Designing a minibinder against a bacterial toxin 34 domain

The surface this binder covers is mostly helical. One target helix offers a mix of nonpolar and polar side chains, a loop leads into the start of another, and a later helical stretch is rich in lysine and arginine. The target is a bacterial toxin 34 domain-containing protein from Oscillatoriales, and the sequence shown may be just one domain of it.

Target sequence: MPSPGNQADTEIVAQAHALIQAGQAPTMRDALKILMQEAKRNRDMERQQRIKATQKAKDCRRSRQSHDKK

Starting binder, 89 residues: MSIAELKAFSESLVETAKIILEYNKRKLGASKKSKRLERFLARAERRIETYSKELLAYVDKIVALGYYPPGGELGRKINRVSEVIDVLD

Backbone model:
Amino acid sequence: MPSPGNQADTEIVAQAHALIQAGQAPTMRDALKILMQEAKRNRDMERQQRIKATQKAKDCRRSRQSHDKK
Amino acid sequence: MSIAELKAFSESLVETAKIILEYNKRKLGASKKSKRLERFLARAERRIETYSKELLAYVDKIVALGYYPPGGELGRKINRVSEVIDVLD
């Protein structure tokens, strides 16, 4: 059973990589924002949910890497 | 994901890691250097080099086999590269 907040969607990630390779975004964070803007423009609610889950999974990983104790 | 798609994805991941690394190196060169940031980027570069070689070699073995081996080693090798991308982000 997938956890919505912890699973990166391989298709979404590959599309974000393509944006970076095309020079349209400098980072994964920026690439995912572009994909979200396009999904909203197209009113594609399922894709928006997939992109949001990918953003959340990567934000969770970055938070753990920086420092998980205070 | 098919094995042909796996090979394409893995090559794309490795290329993206290299692009993001170069972006970060240009940022360092355009601003005042710090030794801490310089060492961080040198470590990230070594990780990308090592993990990318290991991933692509393992993917080549999967292509030759024609099926996915059990045990999750592919996922771990993908994650090692992806994690470097995430820390550079």
């Amino acid at each position: 059973m997938p956890s919505p907040g912890n699973q990166a969607d391989t298709e979404i990630v590959a599309q974000a990589h393509a944006l970076i390779q095309a020079g349209q975004a400098p980072t994964m964070r920026d690439a995912l924002k572009i994909l979200m803007q396009e999904a909203k423009r197209n009113r594609d609610m399922e894709r928006q949910q997939r992109i949001k889950a990918t953003q959340k999974a990567k934000d969770c990983r970055r938070s753990r890497q920086s420092h998980d104790k205070k | 994901m098919s094995i042909a798609e796996l090979k394409a994805f893995s090559e794309s991941l490795v290329e993206t890691a290299k692009i993001i690394l170069e972006y970060n190196k240009r940022k360092l060169g355009a601003s005042k250097k710090s030794k801490r940031l310089e060492r961080f980027l040198a470590r990230a570069e070594r990780r990308i080099e090592t993990y990318s070689k290991e991933l692509l070699a393992y993917v080549d073995k999967i292509v030759a086999l024609g099926y996915y081996p059990p045990g999750g080693e592919l996922g771990r090798k993908i994650n090692r590269v992806s994690e470097v991308i995430d820390v550079l982000d």

Every structure and outcome here is computed, and none is measured.

Binder helix 1 lies along target T10, V13, A14, H17, I20 and Q21. Binder helix 3 faces target K58, R61 and Q65, while the binder's last residue, D89, meets target M28, R29 and R62. Each variant is made from, and compared with, the best design so far, called the reference.

1. What does E15K + V87I do to the starting design? Prediction: The variant outperforms it in silico and becomes the reference. Binder position 15, in helix 1, reverses its charge but still rests against target Q21, and position 87, in helix 3, stays against target Q65. Elsewhere, binder S82 gains a hydrogen bond to target K58, and binder D89 gains packing against target R29. Neither mutation can be credited alone.

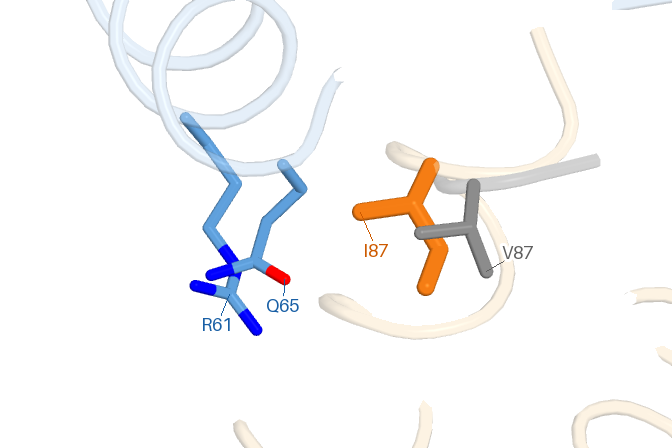
V87I beside target R61 and Q65, with the old side chain in gray, the new one in orange and target residues in blue. Only one of the repeated predictions is pictured each time, with dashes for its possible hydrogen bonds; the text counts only contacts that most of the models share.

2. How does D89T, at the binder's tail, fare? Prediction: Predicted affinity falls sharply, and the reference stays. The aspartate hydrogen-bonds to the backbone of target M28 and R29, forms a salt bridge with target R62 and nestles against all three. With threonine, the binder cannot be placed reliably. A neutral, branched side chain probably cannot replace a carboxylate that serves both the backbone and the arginine.

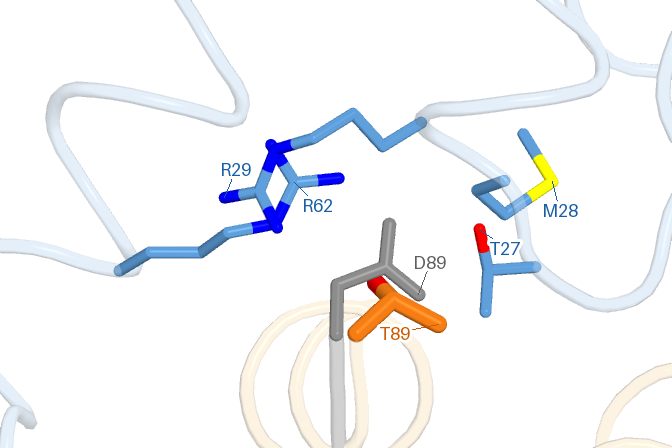
D89T laid onto the reference pose, with target T27, M28, R29 and R62.

3. What follows from F9M in helix 1? Prediction: The calculation strongly disfavors it. Binder F9 lies across target T10, V13, A14 and H17, whereas methionine finds no lasting contact. The binder shifts, its L13 leaves target H17, and its S82 loses the bond to target K58. This patch seems to suit a broad, rigid ring better than a flexible chain, and F9 is kept.

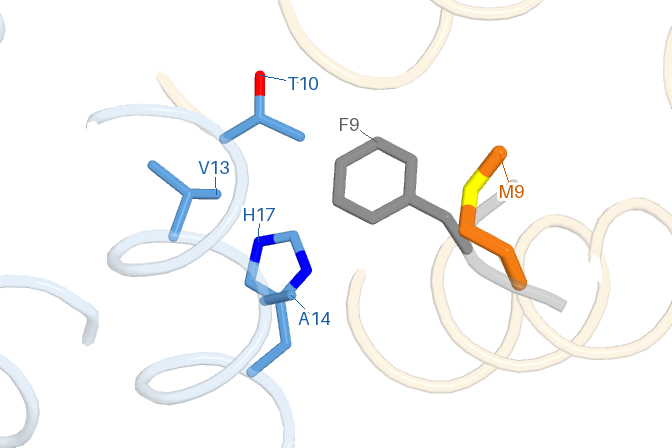
F9M with target T10, V13, A14 and H17.

4. What about F9L at the same position? Prediction: By the model, this variant is far less likely to bind, and it is dropped. No dependable complex emerges, so the leucine's contacts are unknown. Leucine and methionine are both nonpolar, which suggests that covering the target from T10 to H17 takes phenylalanine's size and flat shape as well as its hydrophobicity.

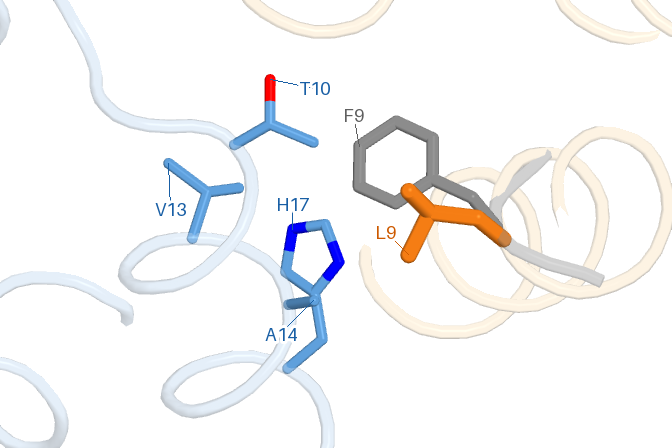
F9L laid onto the reference pose, with target T10, V13, A14 and H17.

5. How does E83W + D89Q compare? Prediction: It underperforms in silico by a wide margin, and neither mutation is kept. Binder E83, in helix 3, leans on target R61, but tryptophan only grazes R61 and R62. Binder Q89 still touches target R29 and bonds to its backbone, yet loses target M28 and the salt bridge to R62. Binder D86 also loses a backbone hydrogen bond with target R62. Removing two acids beside a basic surface is a plausible cause, though their shares cannot be separated.

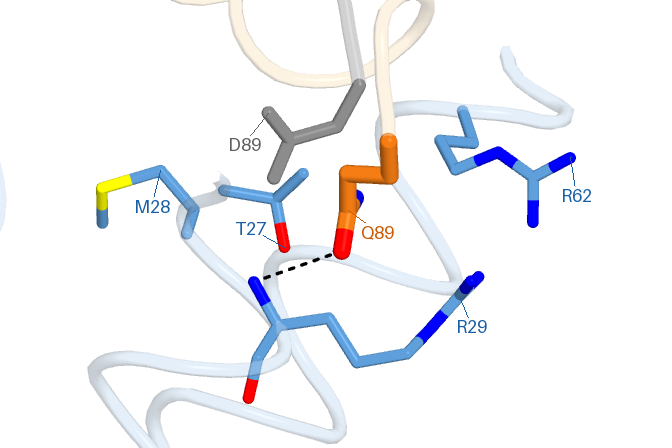
D89Q with target T27, M28, R29 and R62.

6. What happens with F40K + R47K in helix 2? Prediction: The pair is heavily disfavored by the calculation and is set aside. In the reference, binder F40 touches target H67, and binder R47 has no regular partner on the target. The variant has no trustworthy placement. Trading an aromatic ring for a charge might cost that contact or disturb the binder's fold, but neither mutation is tested alone.

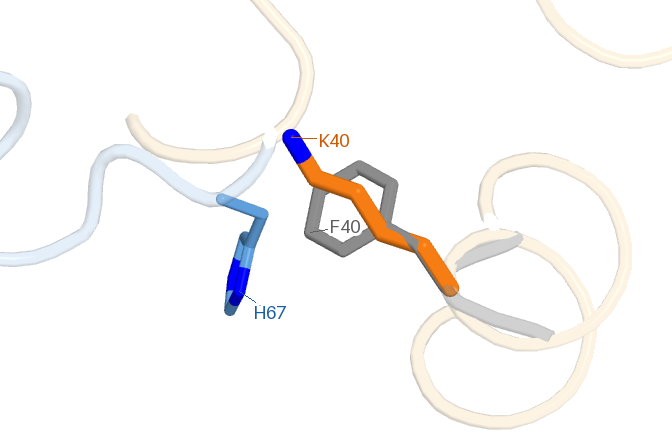
F40K laid onto the reference pose, with target H67.

7. What does I85E in helix 3 change? Prediction: Predicted affinity is about the same, so the reference keeps I85. Both side chains touch target M28, and glutamate adds a hydrogen bond to target H17 and a salt bridge with target K58. Binder N79 gains a hydrogen bond to target R61, but binder F9 loses H17 and binder S82 loses K58. The glutamate may largely be taking over partners that other residues already engage.

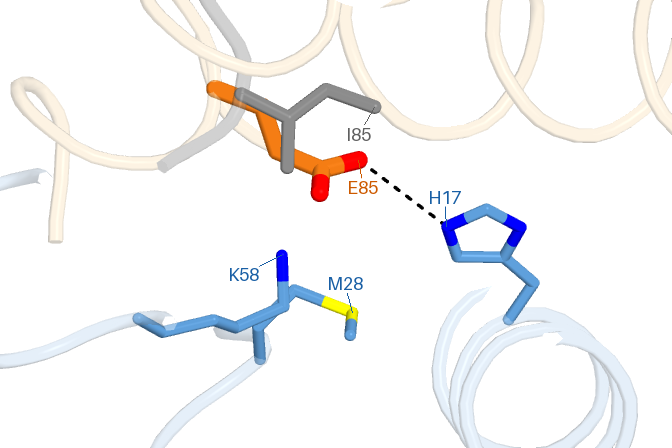
I85E with target H17, M28 and K58.

8. How does the design respond to D89S? Prediction: It becomes much less likely to bind, by the model, and D89 stays. The aspartate's links to target M28, R29 and R62 give way to a complex too uncertain to interpret. Serine is unbranched yet fares like threonine, which points to the missing carboxylate as the likely problem in both.

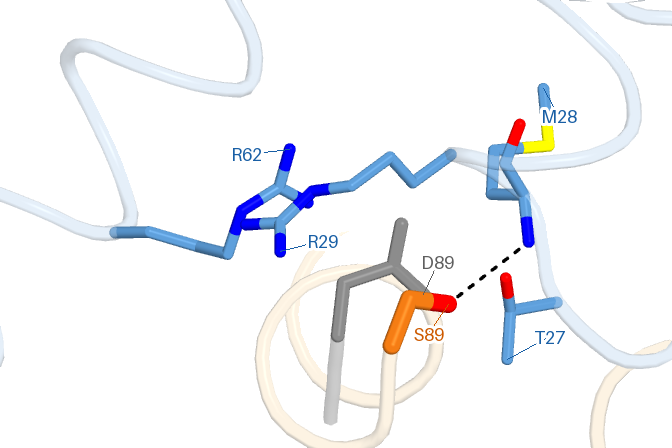
D89S with target T27, M28, R29 and R62.

9. What is the effect of L13F in helix 1? Prediction: There is a steep fall in predicted affinity, and the reference stands. Binder L13 sits against target H17, one helical turn from binder F9. With phenylalanine, the model settles on no clear arrangement. The larger ring may not fit the space that leucine occupies.

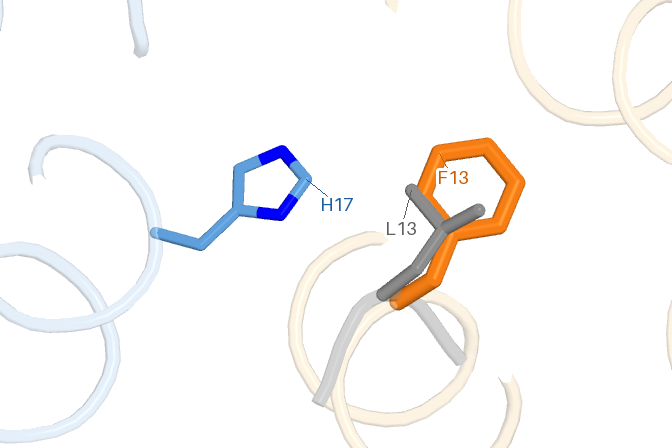
L13F with target H17.

10. What comes of S34K, in a binder loop? Prediction: This variant greatly underperforms in silico and is discarded. Neither serine nor lysine holds a steady contact with the target. Even so, binder F9 loses target V13 and H17, and binder S82 loses its bond to target K58. The contacts do not explain how a change in this loop has such an effect.

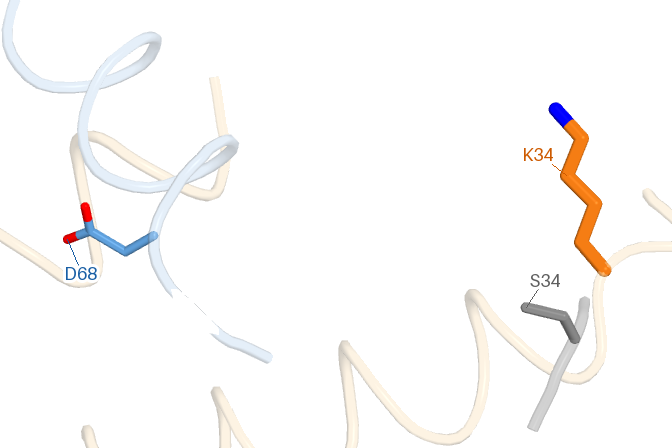
S34K with target D68.

11. How does I87A in helix 3 fare? Prediction: The calculation favors it, and it becomes the reference, with K15 retained. Isoleucine rests on target Q65, which alanine hardly reaches. Binder E83 gains a backbone hydrogen bond with Q65, while binder S82 loses its bond to target K58. Side-chain packing at position 87 thus appears dispensable, and a small residue may let the helix settle differently against Q65.

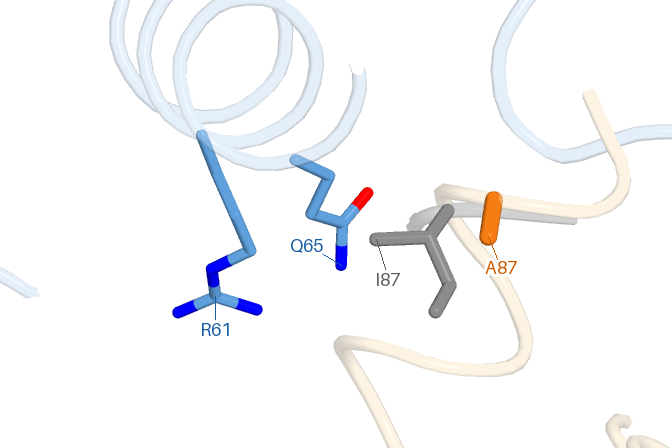
I87A with target R61 and Q65.

12. What does F9L + D89N do? Prediction: Predicted affinity falls a long way, and both mutations are dropped. The pair removes the ring that covers target T10, V13, A14 and H17 and the charge that pairs with target R62, and no reliable complex results. F9L is already strongly disfavored alone, so this says little about asparagine at binder position 89.

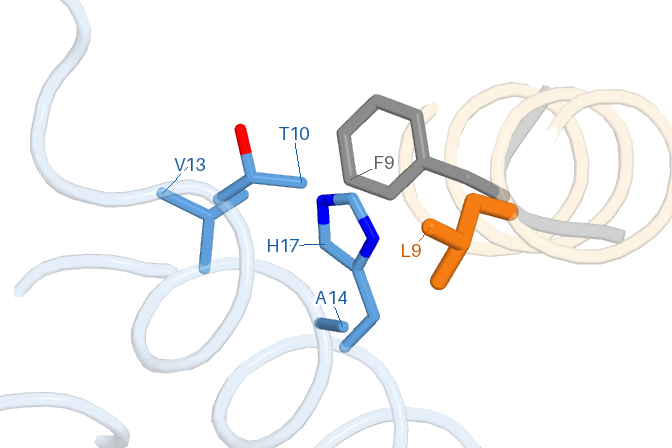
F9L overlaid on the reference pose, beside target T10, V13, A14 and H17.

13. What about I19E + E83L? Prediction: The model makes this variant far less likely to bind, leaving the reference unchanged. Binder I19, in helix 1, lies against target I20 and Q21, while binder E83 engages target R61 and Q65. The variant's placement is uncertain. One mutation puts a charge beside a nonpolar residue and the other removes an acid beside an arginine, so either or both could be responsible.

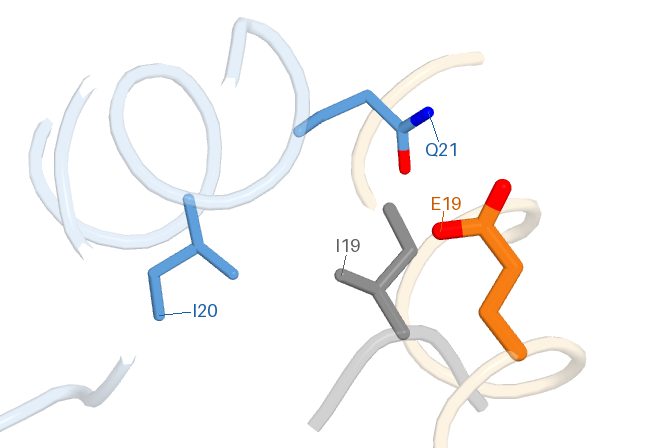
Binder mutation I19E with target I20 and Q21.

14. How does L13Y compare? Prediction: It is strongly disfavored by the calculation, so L13 remains. Tyrosine still touches target H17, as leucine does, but binder F9 loses target V13 and binder M1 loses target T10. Together with L13F, this suggests that an aromatic ring here disturbs the seating of helix 1, even when the local contact survives.

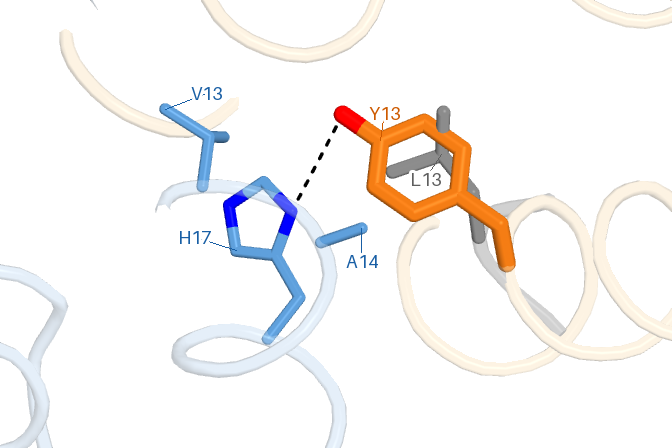
L13Y with target V13, A14 and H17, the reference binder laid onto the variant's pose.

15. What happens with F9Q + K15Y? Prediction: The variant underperforms severely in silico and is not carried forward. In the reference, binder F9 covers its patch on the target helix and binder K15 touches target Q21. The variant yields no credible pose to compare. Loss of the ring is the likelier cause, given the other mutations at position 9, but the part played by K15Y is unknown.

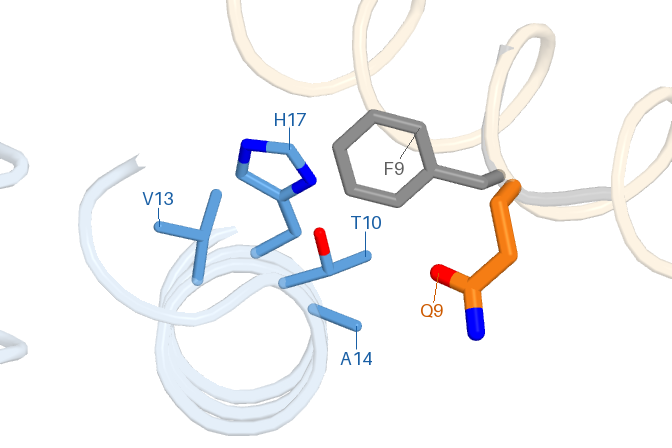
F9Q laid onto the reference pose, with target T10, V13, A14 and H17.

16. What follows from G75E + E83D in helix 3? Prediction: Predicted affinity rises, and the variant becomes the reference. Binder G75 has no stable target contact, and glutamate only brushes target N6 and Q7. Where binder E83 packs against target R61 and makes a backbone hydrogen bond with Q65, D83 forms a salt bridge with R61 and packs against Q65. Binder D86 gives up its own bridge to R61, binder N79 comes to touch that arginine, and binder S82 regains its bond to target K58. The shorter acid may suit R61 better, although the two mutations are not tested separately.

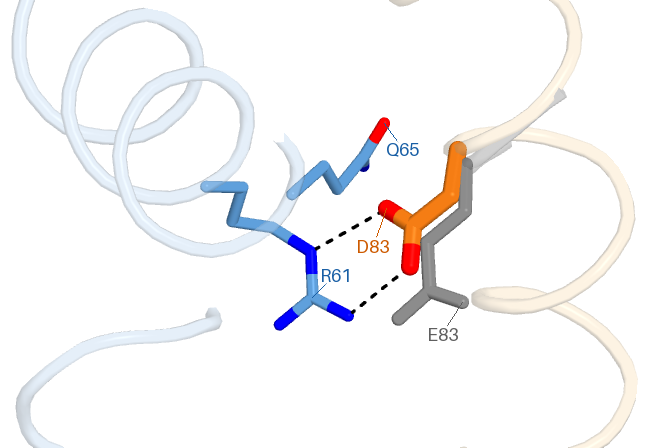
E83D with target R61 and Q65.

The best design is variant 16, which carries E15K + G75E + E83D + V87A relative to the start. It far outperforms the starting design in silico, and its interface is predicted with confidence.

Final binder: MSIAELKAFSESLVKTAKIILEYNKRKLGASKKSKRLERFLARAERRIETYSKELLAYVDKIVALGYYPPGGELERKINRVSDVIDALD

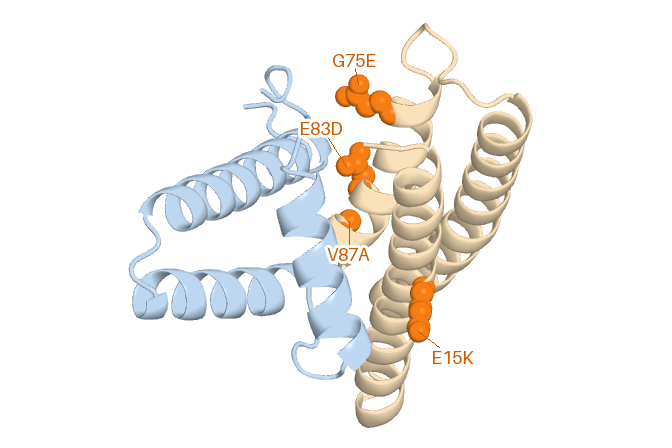
The whole final complex, with the target in pale blue, the binder in pale orange and side chains that differ from the start as orange spheres.

The predictions favor a binder that combines close packing from helix 1 with acids along helix 3 and the tail. On helix 1, they favor phenylalanine at position 9, spanning target T10, V13, A14 and H17, and leucine at position 13, against H17. Binder S12 and T16 hydrogen-bond to target Q21, and binder I19 and I20 cover target I20, though none of these is tested alone.

On the basic side, the favored design pairs binder D83 with target R61, D86 with target K58, and D89 with target R62 and the backbone of M28 and R29. Alanine is preferred to isoleucine at binder position 87, while position 85 accepts isoleucine or glutamate. The predictions argue against replacing binder F9, neutralizing D89, placing an aromatic ring at position 13 or putting lysine at position 34. With less certainty, because these come only in pairs, they also discourage a charge at binder position 19 or 40 and a nonpolar residue at 83.